The target was an addiction module antidote protein of the HigA family, from bacteria.

Target: MSVDRRPLERRPTPPGRFIQNDILEEHGLTQDQLAQRLRVSRLTINELVNGKRALTAAMALRLSQLTGQSIEYWLNLQQAVDIWDARSASGGEAVKEIEPLTTSSS

Starting binder, an antibody's heavy chain (HC) and light chain (LC) variable domains, each numbered sequentially: VH: QVQLVQSGAEVKKPGASVKVSCRASGYTKKYKSTHWVRQAPGQGLEWMGWSLHEAGMTNYTQKFQGRVTLTTDTSINTAYMELSRLRPDDTAVYYCARHKSFLFPGIRLDPWGQGTLVTVSS VL: QSVLTQPPSASGSPGQSVTISCTGTSNDVGFGYYVSWYQHHPGKAPKLMIYENSKRPSGVPDRFSGSKSGNTASLTVSGLQAEDEADYYCNSRSRNDEVVFGGGTKLTVL

The two are predicted to dock like this:
Amino acid sequence: MSVDRRPLERRPTPPGRFIQNDILEEHGLTQDQLAQRLRVSRLTINELVNGKRALTAAMALRLSQLTGQSIEYWLNLQQAVDIWDARSASGGEAVKEIEPLTTSSS
Amino acid sequence: QVQLVQSGAEVKKPGASVKVSCRASGYTKKYKSTHWVRQAPGQGLEWMGWSLHEAGMTNYTQKFQGRVTLTTDTSINTAYMELSRLRPDDTAVYYCARHKSFLFPGIRLDPWGQGTLVTVSS
Amino acid sequence: QSVLTQPPSASGSPGQSVTISCTGTSNDVGFGYYVSWYQHHPGKAPKLMIYENSKRPSGVPDRFSGSKSGNTASLTVSGLQAEDEADYYCNSRSRNDEVVFGGGTKLTVL
């Protein structure tokens, strides 16, 4: 399993949106009920769903146990967003100024 | 109702690459992923991989590691499978199929494309 | 590469019932993942017959039924008709988020 590196026309959907749509709405759960099932605070779930908190390895482990998706599945969802944000928002221009330690030939 | 239409048959030489397209028509926003499945002559169905459209994520069997690239162009509702360094045993009918759920405790592949015959011979 | 185990062939006369087995491992069917079944007539695309172990899509006759217990899923075709002659594949997922098909069963209507 890998993060798709192809050019996307838009930011990848973050894992919090999938949690909202495919866990909370699909199973009729509130954020509080999900927090209880995952043994985390309601605030943690709220921030994750609203994109104010990154999905960590600890949360990926809990979601893996709950949903049966692998830890890597959940972490790769977050990584796709992080790679997009790093490439598009924080400065492909500034990063291009970094000189490689070796030649870029393969 | 969603229909998947694949690109036409291709004849390739060993060592070449092939890129099969799978265009969806109809209401496609419910379908979160595209799966690629092939069937070589006299063989069963073989899963190659999936791409999760809006998540920027792919997965594929180790058998195709380094040879398969799965991409999606959502502006034209089209998924692509590219297989490189073709060998004669890559001769097969290649199918695309879609799955509705992001979370899949099981797989529900519906609909399927019509299939694309790729023949690899000298 | 994992393959779910199916008998290579099955047969029955019109009107009879035939059951096709699909045996996986603790990493797929036995872990608790759902099984789906596909009918494949030569020259056509595969068709979804059963999903989530026992559910039928709209348009699939109720003479097709599915079940699962432990590592094994079953497809039962009752009231066998000539048009049921096809290849049948079970399908599940594995714990590593890969998809796995069975080897296929050729169903012959005698």
């Amino acid at each position: 399993m890998s993060v798709d590196r192809r050019p996307l026309e838009r930011r990848p959907t973050p894992p919090g949106r999938f949690i909202q749509n495919d866990i909370l709405e699909e199973h009729g759960l509130t954020q509080d009920q999900l927090a209880q099932r995952l043994r985390v605070s309601r605030l943690t779930i709220n921030e994750l769903v609203n994109g104010k908190r990154a999905l960590t390895a600890a949360m990926a482990l809990r979601l893996s146990q709950l949903t049966g998706q692998s830890i890597e599945y959940w972490l790769n969802l977050q990584q796709a967003v992080d790679i997009w944000d790093a490439r598009s928002a924080s400065g492909g221009e500034a990063v291009k100024e970094i000189e490689p330690l070796t030649t870029s030939s393969s | 109702q969603v229909q998947l239409v694949q690109s036409g048959a291709e004849v390739k030489k060993p060592g070449a690459s092939v890129k099969v397209s799978c265009r969806a028509s109809g209401y496609t926003k419910k379908y979160k992923s595209t799966h690629w499945v092939r069937q070589a002559p006299g063989q069963g169905l073989e899963w190659m991989g999936w791409s999760l459209h809006e998540a920027g994520m792919t997965n594929y069997t180790q058998k195709f590691q380094g040879r398969v690239t799965l991409t999606t162009d959502t502006s034209i509702n089209t998924a692509y499978m590219e297989l490189s360094r073709l060998r004669p045993d890559d001769t097969a009918v290649y199918y695309c199929a879609r799955h509705k759920s992001f979370l899949f405790p099981g797989i529900r592949l519906d609909p399927w494309g019509q299939g694309t015959l790729v023949t690899v011979s000298s | 590469q994992s393959v779910l185990t199916q008998p290579p062939s099955a047969s029955g006369s019109p009107g009879q019932s035939v059951t096709i087995s699909c045996t996986g491992t603790s990493n797929d069917v036995g872990f608790g993942y759902y099984v789906s079944w596909y009918q494949h007539h030569p020259g056509k695309a595969p068709k979804l017959m059963i999903y989530e172990n026992s559910k039928r899509p709209s348009g699939v006759p109720d003479r097709f039924s599915g079940s699962k217990s432990g590592n094994t899923a079953s497809l039962t075709v009752s009231g066998l008709q000539a048009e049921d002659e096809a290849d049948y594949y079970c399908n599940s997922r594995s714990r590593n988020d890969e998809v796995v098909f069975g080897g296929g069963t050729k169903l012959t209507v005698l």

Every structure and every binding change below came from a computational model; none was observed in an experiment.

## Trial 1: HC 55, HC 59, LC 97

The first mutant combined HC A55Y, HC N59R and LC D97K. In the starting design, HC Ala55 packed against the target's Phe18. HC Asn59 sat against target Met1 and hydrogen-bonded to its backbone. LC Asp97 touched target Met1 and Tyr73 and hydrogen-bonded to Ser70.

Adding these swaps to the binder should make binding much weaker, so the start remained the running best. The model found no reliable placement for the mutant, leaving no new contacts to read. LC D97K reversed a charge, which may have cost the bonds to Ser70.

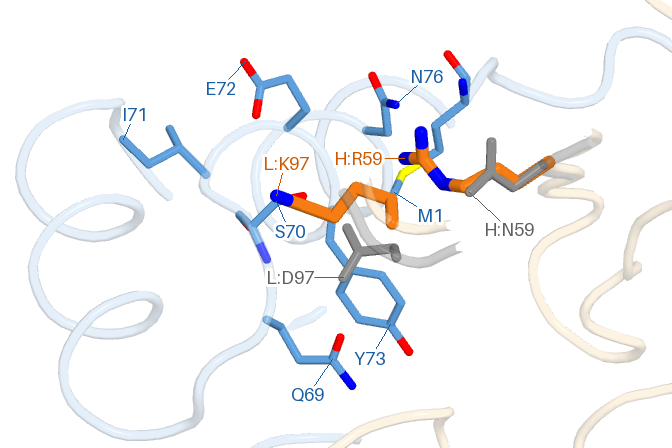
LC D97K and HC N59R laid onto the earlier pose, near target Met1, Ser70 and Tyr73 (old side chains gray, new ones orange, target blue). In every panel, a dashed line is a polar contact in that particular model; some don't hold up in repeat predictions, and the text doesn't count them.

## Trial 2: HC 100, HC 103, LC 93

Next came HC K100R, HC L103P and LC R93H. HC Lys100 had no steady contact. HC Leu103 lay against target Ile23, Thr67, Gln69 and Trp74, while LC Arg93 hydrogen-bonded to Gln69.

After these swaps, the binder was predicted to bind more loosely, and none was kept. HC Pro103 met only target Gln69, through packing and a backbone hydrogen bond. LC His93 just grazed Gly68 and Gln69, and HC Lys32 moved against Asp22. The smaller proline probably covered less of the greasy surface that leucine had reached.

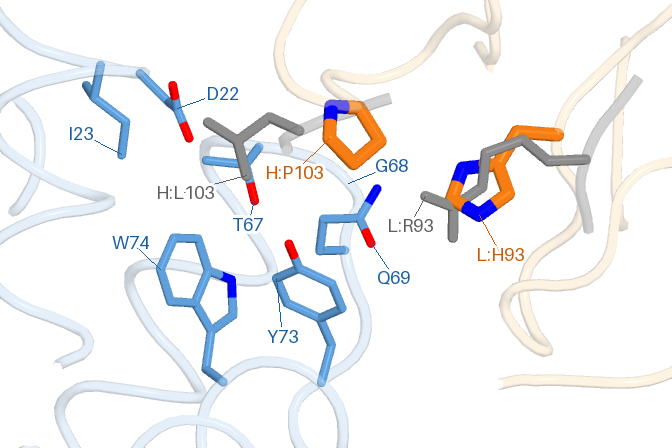
HC L103P and LC R93H near target Ile23, Thr67, Gln69 and Trp74.

## Trial 3: HC 54, HC 55, HC 102

This mutant carried HC E54N, HC A55Y and HC F102R. HC Glu54 formed a salt bridge with target Arg10 and a backbone-to-backbone hydrogen bond with Thr13. HC Ala55 touched Phe18. HC Phe102 packed among target Phe18, Asp22, Tyr73, Trp74 and Leu77, and its backbone hydrogen-bonded to Tyr73.

The triple mutant: drop; predicted to bind the target much worse. The running best stood. No trustworthy pose emerged, but HC F102R put a charge where an aromatic side chain had met mostly greasy neighbors, a plausible source of trouble.

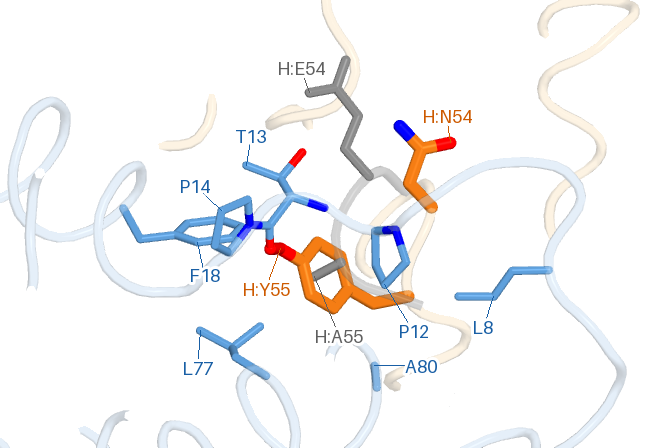
HC A55Y and HC E54N near target Pro12, Thr13 and Phe18.

## Trial 4: HC 54, HC 55, HC 58

Here the swaps were HC E54W, HC A55Y and HC T58Q. HC Glu54 held its salt bridge to target Arg10, HC Ala55 touched Phe18, and the backbone of HC Thr58 hydrogen-bonded to that of Ser2.

Together they were expected to weaken binding severely, so the running best was unchanged. Again the model could not settle the complex. Tryptophan has no charge to offer Arg10, which may have contributed, though the swaps were not tested singly.

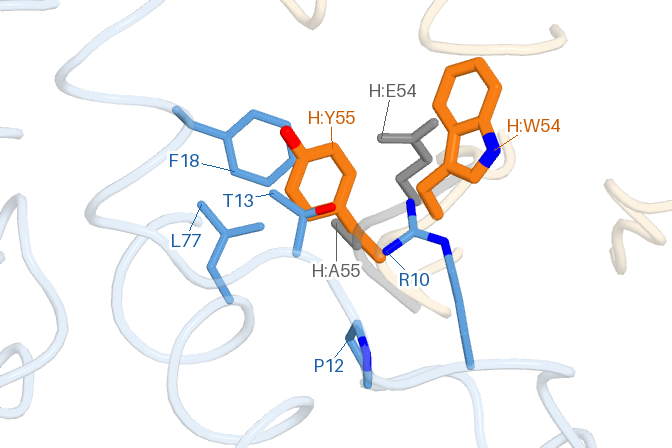
HC A55Y and HC E54W laid onto the earlier pose, near target Arg10, Thr13 and Phe18.

## Trial 5: HC 103, LC 93, LC 95

The next mutant had HC L103I, LC R93Q and LC R95T. HC Leu103 packed on target Ile23, Thr67, Gln69 and Trp74; LC Arg93 hydrogen-bonded to Gln69; LC Arg95 only skimmed Ser70.

Adding these swaps should make binding essentially no different, and the running best was retained without them. HC Ile103 kept Ile23, Thr67 and Trp74, exchanging Gln69 for Asp22. LC Gln93 made only glancing contact with Gly68 and Gln69, and LC Thr95 still skimmed Ser70. Isoleucine is about as large and greasy as leucine, which probably explains the similar packing.

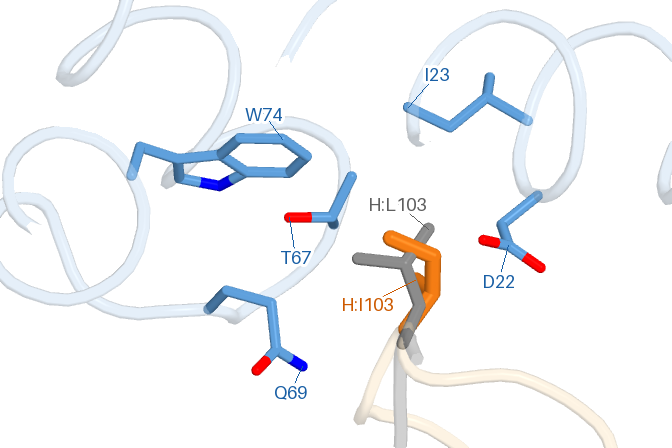
HC L103I near target Asp22, Ile23, Thr67, Gln69 and Trp74.

## Trial 6: HC 59, LC 33, LC 96

This mutant joined HC N59I, LC Y33P and LC N96I. HC Asn59 packed on target Met1 and bonded to its backbone. LC Tyr33 did the same with Gly68. LC Asn96 had no steady contact.

After the swaps, the binder was expected to bind more loosely, and the running best carried on. HC Ile59 reached target Met1 and Tyr73, and LC Ile96 reached Met1, but LC Pro33 touched nothing steadily. Nearby, HC Trp50 and HC Met57 left Met1. The added greasy contact probably did not repay the lost side-chain hydrogen bonds.

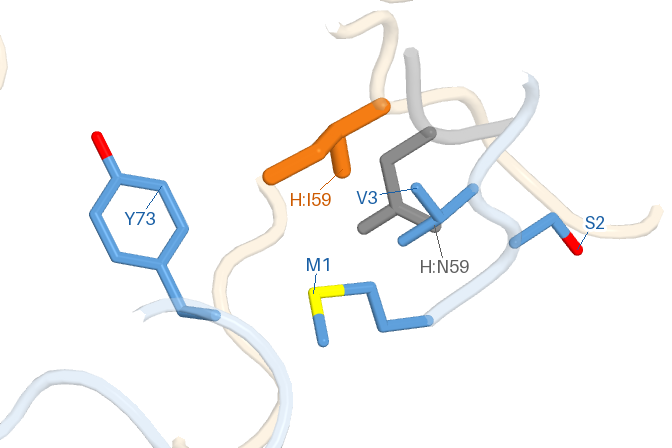
HC N59I near target Met1, Ser2, Val3 and Tyr73.

## Trial 7: HC 103, HC 108, LC 31

Now HC L103P was paired with HC R108K and LC F31Y. HC Leu103 had its usual packing against target Ile23, Thr67, Gln69 and Trp74; the other two residues had no steady contact.

The mutant: drop; predicted to bind the target worse. Nothing was carried forward. None of the new side chains held a steady contact. HC Tyr31 gained target Thr13, Phe18 and Asn21, but HC Glu54 lost its salt bridge to Arg10. Losing leucine's greasy packing is the likeliest reason.

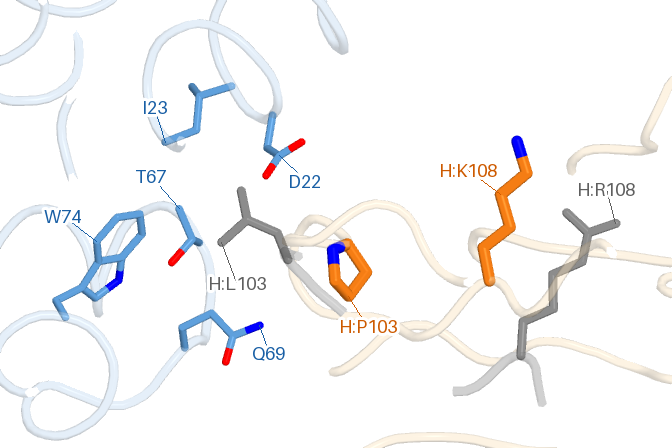
HC L103P and HC R108K near target Ile23, Thr67, Gln69 and Trp74.

## Trial 8: HC 52, HC 55, HC 104

The swaps were HC L52I, HC A55L and HC F104I. HC Leu52 packed on target Tyr73, HC Ala55 on Phe18, and HC Phe104 lightly brushed Gln69 and Tyr73.

This combination was expected to weaken binding greatly, leaving the running best in place. Its pose was too uncertain to interpret. Leucine is bulkier than alanine and may have crowded Phe18, but the other swaps could equally have mattered.

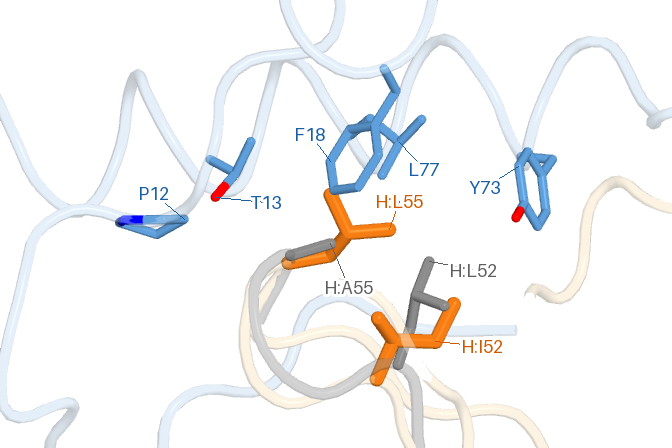
HC A55L and HC L52I laid onto the earlier pose, near target Phe18, Tyr73 and Leu77.

## Trial 9: HC 52, HC 57, HC 103

This mutant combined HC L52F, HC M57H and HC L103M. HC Leu52 packed on target Tyr73; HC Met57 on Met1, Tyr73, Asn76 and Leu77; HC Leu103 on Ile23, Thr67, Gln69 and Trp74.

Adding the swaps should make binding much weaker, and the running best stayed as it was. No dependable contacts were modelled. Histidine is more polar than methionine, perhaps a poor match for the largely greasy patch around HC 57.

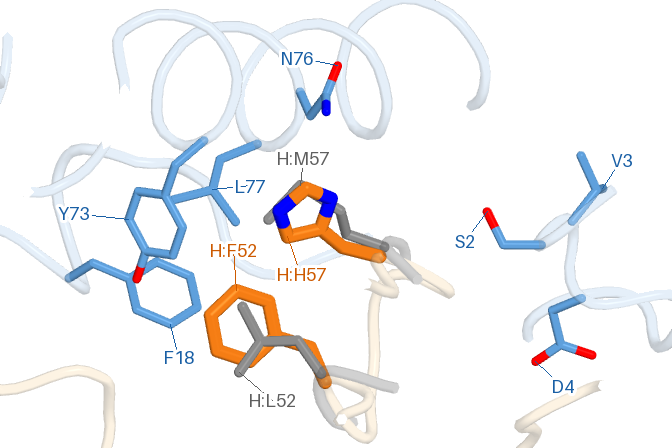
HC M57H and HC L52F near target Val3, Tyr73, Asn76 and Leu77.

## Trial 10: HC 31, HC 57, HC 102

Next were HC Y31H, HC M57I and HC F102I. HC Tyr31 had no steady contact. HC Met57 packed on target Met1, Tyr73, Asn76 and Leu77. HC Phe102 packed on Phe18, Asp22, Tyr73, Trp74 and Leu77, with a backbone hydrogen bond to Tyr73.

After these swaps, the binder was predicted to bind tighter. All were carried forward in a new running best. HC Ile57 kept all its partners but Met1. HC Ile102 kept Phe18, Asp22 and Trp74, and its backbone now bonded to both Gln69 and Tyr73. HC Phe104 also gained Gln69. Isoleucine preserved greasy character at both sites, which may have helped; no swap was isolated.

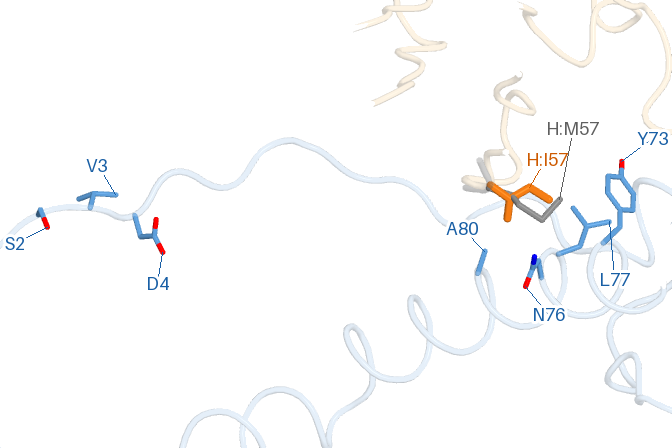
HC M57I near target Val3, Tyr73, Asn76 and Leu77.

## Trial 11: HC 52, HC 54, HC 102

On the new running best came HC L52E, HC E54D and HC I102V. HC Leu52 packed on target Tyr73, HC Glu54 held Arg10 and Thr13, and HC Ile102 packed on Phe18, Asp22 and Trp74.

The mutant: drop; predicted to bind the target much worse. The running best was kept. The model gave no clear pose. HC L52E placed a charge where a greasy side chain had faced an aromatic ring, a possible cause.

## Trial 12: HC 103, HC 104, LC 93

The swaps were HC L103I, HC F104Q and LC R93L. HC Leu103 packed on target Ile23, Thr67 and Trp74. HC Phe104 packed on Gln69 and Tyr73, with a backbone hydrogen bond to Gln69, which LC Arg93 also bonded.

They were expected to weaken binding substantially, so none was adopted. HC Ile103 packed well, adding Asp22, but HC Gln104 only grazed His27, Thr67 and Gln69, and LC Leu93 had no steady contact. HC Ile102 also left Trp74. Polar glutamine probably replaced phenylalanine's greasy packing poorly.

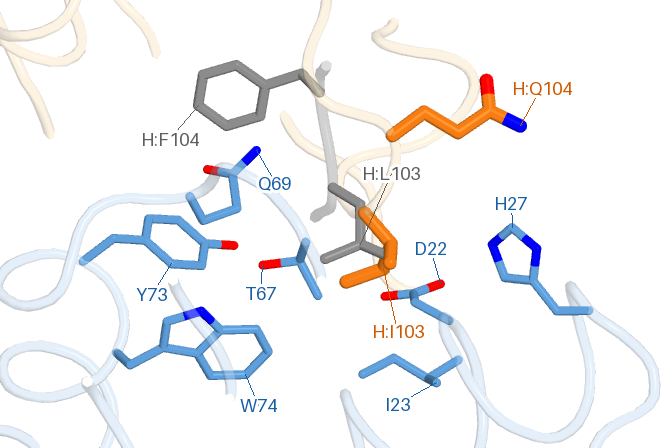
HC L103I and HC F104Q near target Ile23, His27, Thr67 and Gln69.

## Trial 13: HC 55, HC 101, HC 102

This mutant held HC A55R, HC S101D and HC I102V. HC Ala55 touched target Phe18, HC Ser101 grazed Asp22, and HC Ile102 packed on Phe18, Asp22 and Trp74.

Adding these swaps should make binding much weaker; the running best did not change. No pose could be trusted. HC S101D brought a negative charge near negatively charged Asp22, so repulsion may have played a part.

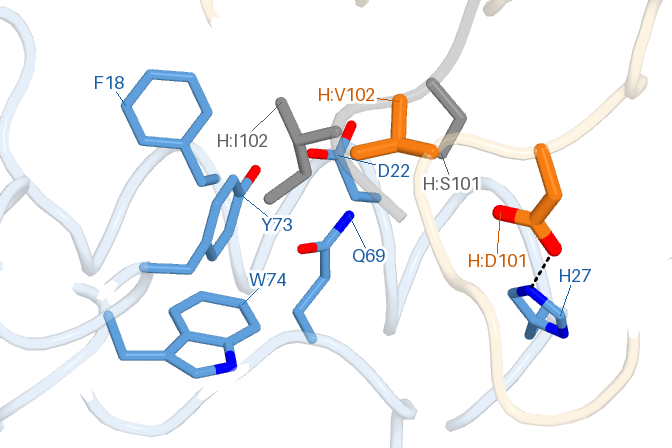
HC I102V and HC S101D near target Phe18, Asp22, Tyr73 and Trp74.

## Trial 14: HC 102, HC 104, LC 93

HC I102F, which restored the starting residue, joined HC F104R and LC R93F. HC Ile102 packed on target Phe18, Asp22 and Trp74; HC Phe104 on Gln69 and Tyr73; LC Arg93 hydrogen-bonded to Gln69.

After the swaps, the binder was predicted to bind far more loosely, and the running best held. The modelled placement was unreliable. Exchanging aromatic HC Phe104 for charged arginine may have been costly, but the swaps cannot be separated.

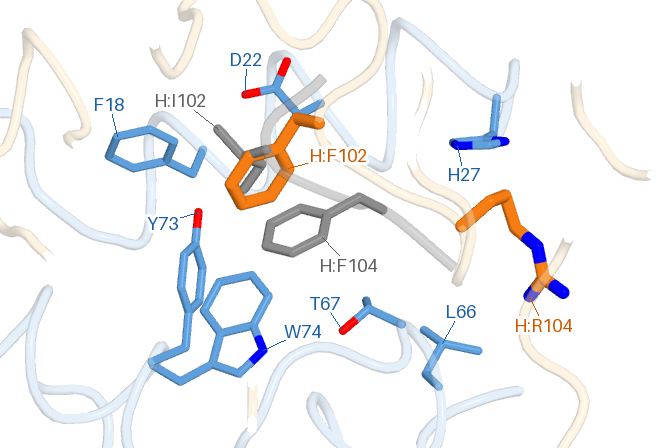
HC I102F and HC F104R near target Phe18, His27, Thr67 and Trp74.

## Trial 15: HC 52, HC 55, HC 101

Here the swaps were HC L52M, HC A55G and HC S101N. HC Leu52 packed on target Tyr73, HC Ala55 on Phe18, and HC Ser101 brushed Asp22.

The mutant: drop; predicted to bind the target much worse. The running best continued unaltered. With no settled pose, the contacts do not explain why such modest changes in size were predicted to do so much.

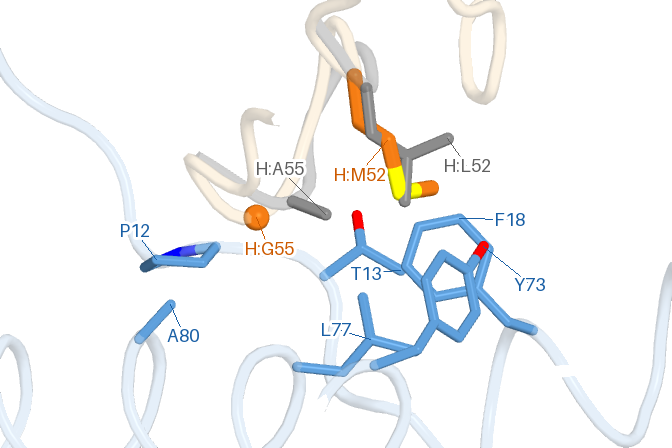
HC L52M and HC A55G laid onto the earlier pose, near target Phe18, Tyr73 and Leu77.

## Trial 16: HC 32, HC 103, LC 93

This mutant had HC K32Y, HC L103P and LC R93L. In the running best, HC Lys32 formed a salt bridge with target Asp22, HC Leu103 packed on Ile23, Thr67 and Trp74, and LC Arg93 hydrogen-bonded to Gln69.

The set was expected to weaken binding strongly, so it was set aside. The binder shifted on the target. HC Tyr32 had no steady contact, HC Pro103 packed only on Gln69, and LC Leu93 barely reached it. HC Ser101 gained a hydrogen bond to Asp22, but HC Glu54 lost its salt bridge. Uncharged tyrosine could not replace the lysine's salt bridge, one likely loss among several.

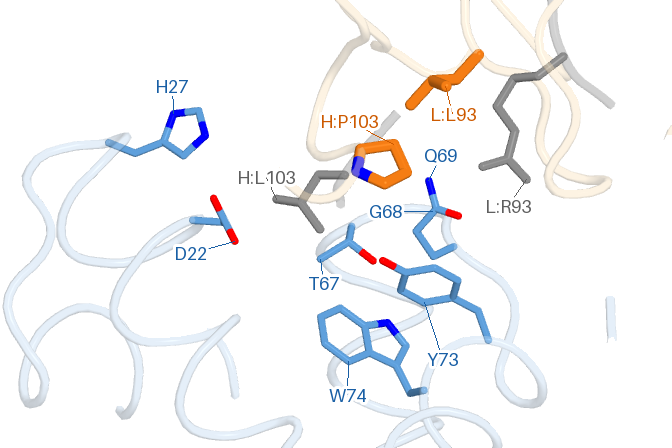
HC L103P and LC R93L near target Asp22, Thr67, Gln69 and Trp74.

## Trial 17: HC 30, HC 101, HC 105

The swaps were HC K30G, HC S101A and HC P105Y. HC Lys30 and HC Pro105 had no steady contact, and HC Ser101 only grazed target Asp22.

Adding them should make binding tighter, and all were carried into a new running best. HC Tyr105 packed on target Gln65, Thr67 and Gly68, its side chain bonding to the backbone of Gln65 and its backbone to that of Thr67. HC Ala101 packed on Phe18, and HC His31 now met Phe18, Asn21 and Asp22. HC Ile102 lost Phe18 and its backbone bonds. Tyrosine's larger, aromatic side chain plausibly helped, though its share is unknown.

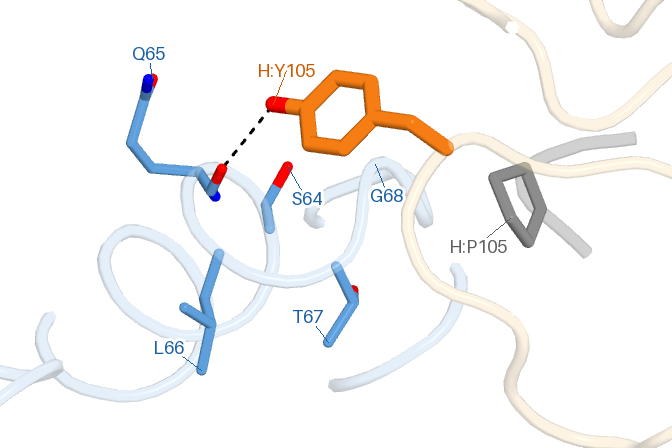
HC P105Y near target Gln65, Leu66, Thr67 and Gly68.

## Trial 18: HC 34, HC 100, HC 103

This mutant combined HC T34M, HC K100R and HC L103P. HC Thr34 had no steady contact. HC Lys100 now formed a salt bridge with target Glu26, and HC Leu103 merely grazed His27 and Thr67.

After the swaps, the binder was predicted to bind about as before, and they were not kept. HC Arg100 held the salt bridge and added a hydrogen bond to His27. HC Pro103 packed on Gln69, but HC Tyr105 lost its backbone bond to Thr67. Arginine keeps lysine's positive charge, which fits the preserved salt bridge.

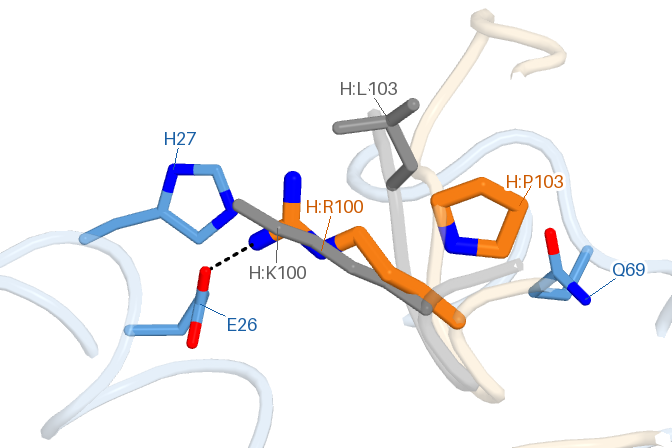
HC K100R and HC L103P near target Glu26, His27 and Gln69.

## The final design

The overall best was the trial 17 mutant, carrying HC K30G, HC Y31H, HC M57I, HC S101A, HC F102I and HC P105Y. It was predicted to bind far better than the start.

Final binder: VH: QVQLVQSGAEVKKPGASVKVSCRASGYTKGHKSTHWVRQAPGQGLEWMGWSLHEAGITNYTQKFQGRVTLTTDTSINTAYMELSRLRPDDTAVYYCARHKAILFYGIRLDPWGQGTLVTVSS VL: QSVLTQPPSASGSPGQSVTISCTGTSNDVGFGYYVSWYQHHPGKAPKLMIYENSKRPSGVPDRFSGSKSGNTASLTVSGLQAEDEADYYCNSRSRNDEVVFGGGTKLTVL

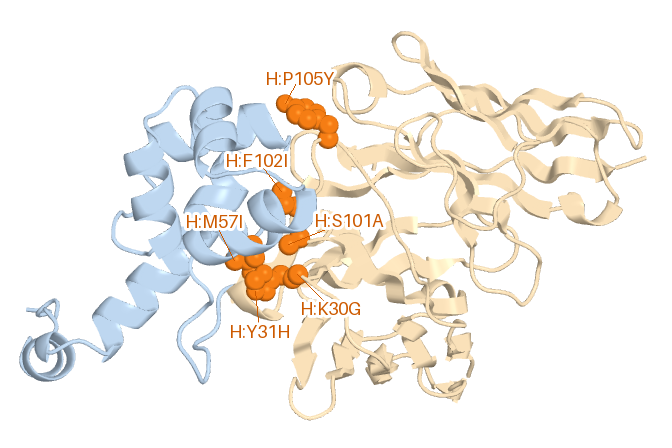
The whole final complex, target pale blue and binder pale orange, with side chains changed from the start as orange spheres.

## What this target wants from a binder

The predictions favor a greasy heavy-chain core. Isoleucine at HC 57 and HC 102 faces target Tyr73, Trp74 and their neighbors; histidine at HC 57, and arginine, valine or a return to phenylalanine at HC 102, appeared only in losing sets. HC Phe104 is best left alone, since isoleucine, glutamine and arginine there all came with large predicted losses.

Near target Phe18 and Asp22, small alanine at HC 101 appeared in a gain, while aspartate and asparagine did not. HC Leu52 and HC Ala55 are also safest unchanged: every set that altered them was predicted to fare much worse. HC Tyr105 offers packing plus hydrogen bonds along target Gln65 to Gly68, and a positive side chain at HC 100 suits Glu26.

On the light chain, polar Tyr33 and Asp97 hold Gly68 and Ser70, and proline or lysine there came with losses. LC Arg93 bonds to Gln69, yet glutamine was tolerated in one set. HC 103 depends on context: proline accompanied losses while leucine was packed, but made little difference once leucine barely touched the target.

Because swaps always came in threes, these are leanings, not proof about any single residue. The predictions favor keeping the greasy core, matching charges, and avoiding charge or added bulk at HC 55 beside Phe18.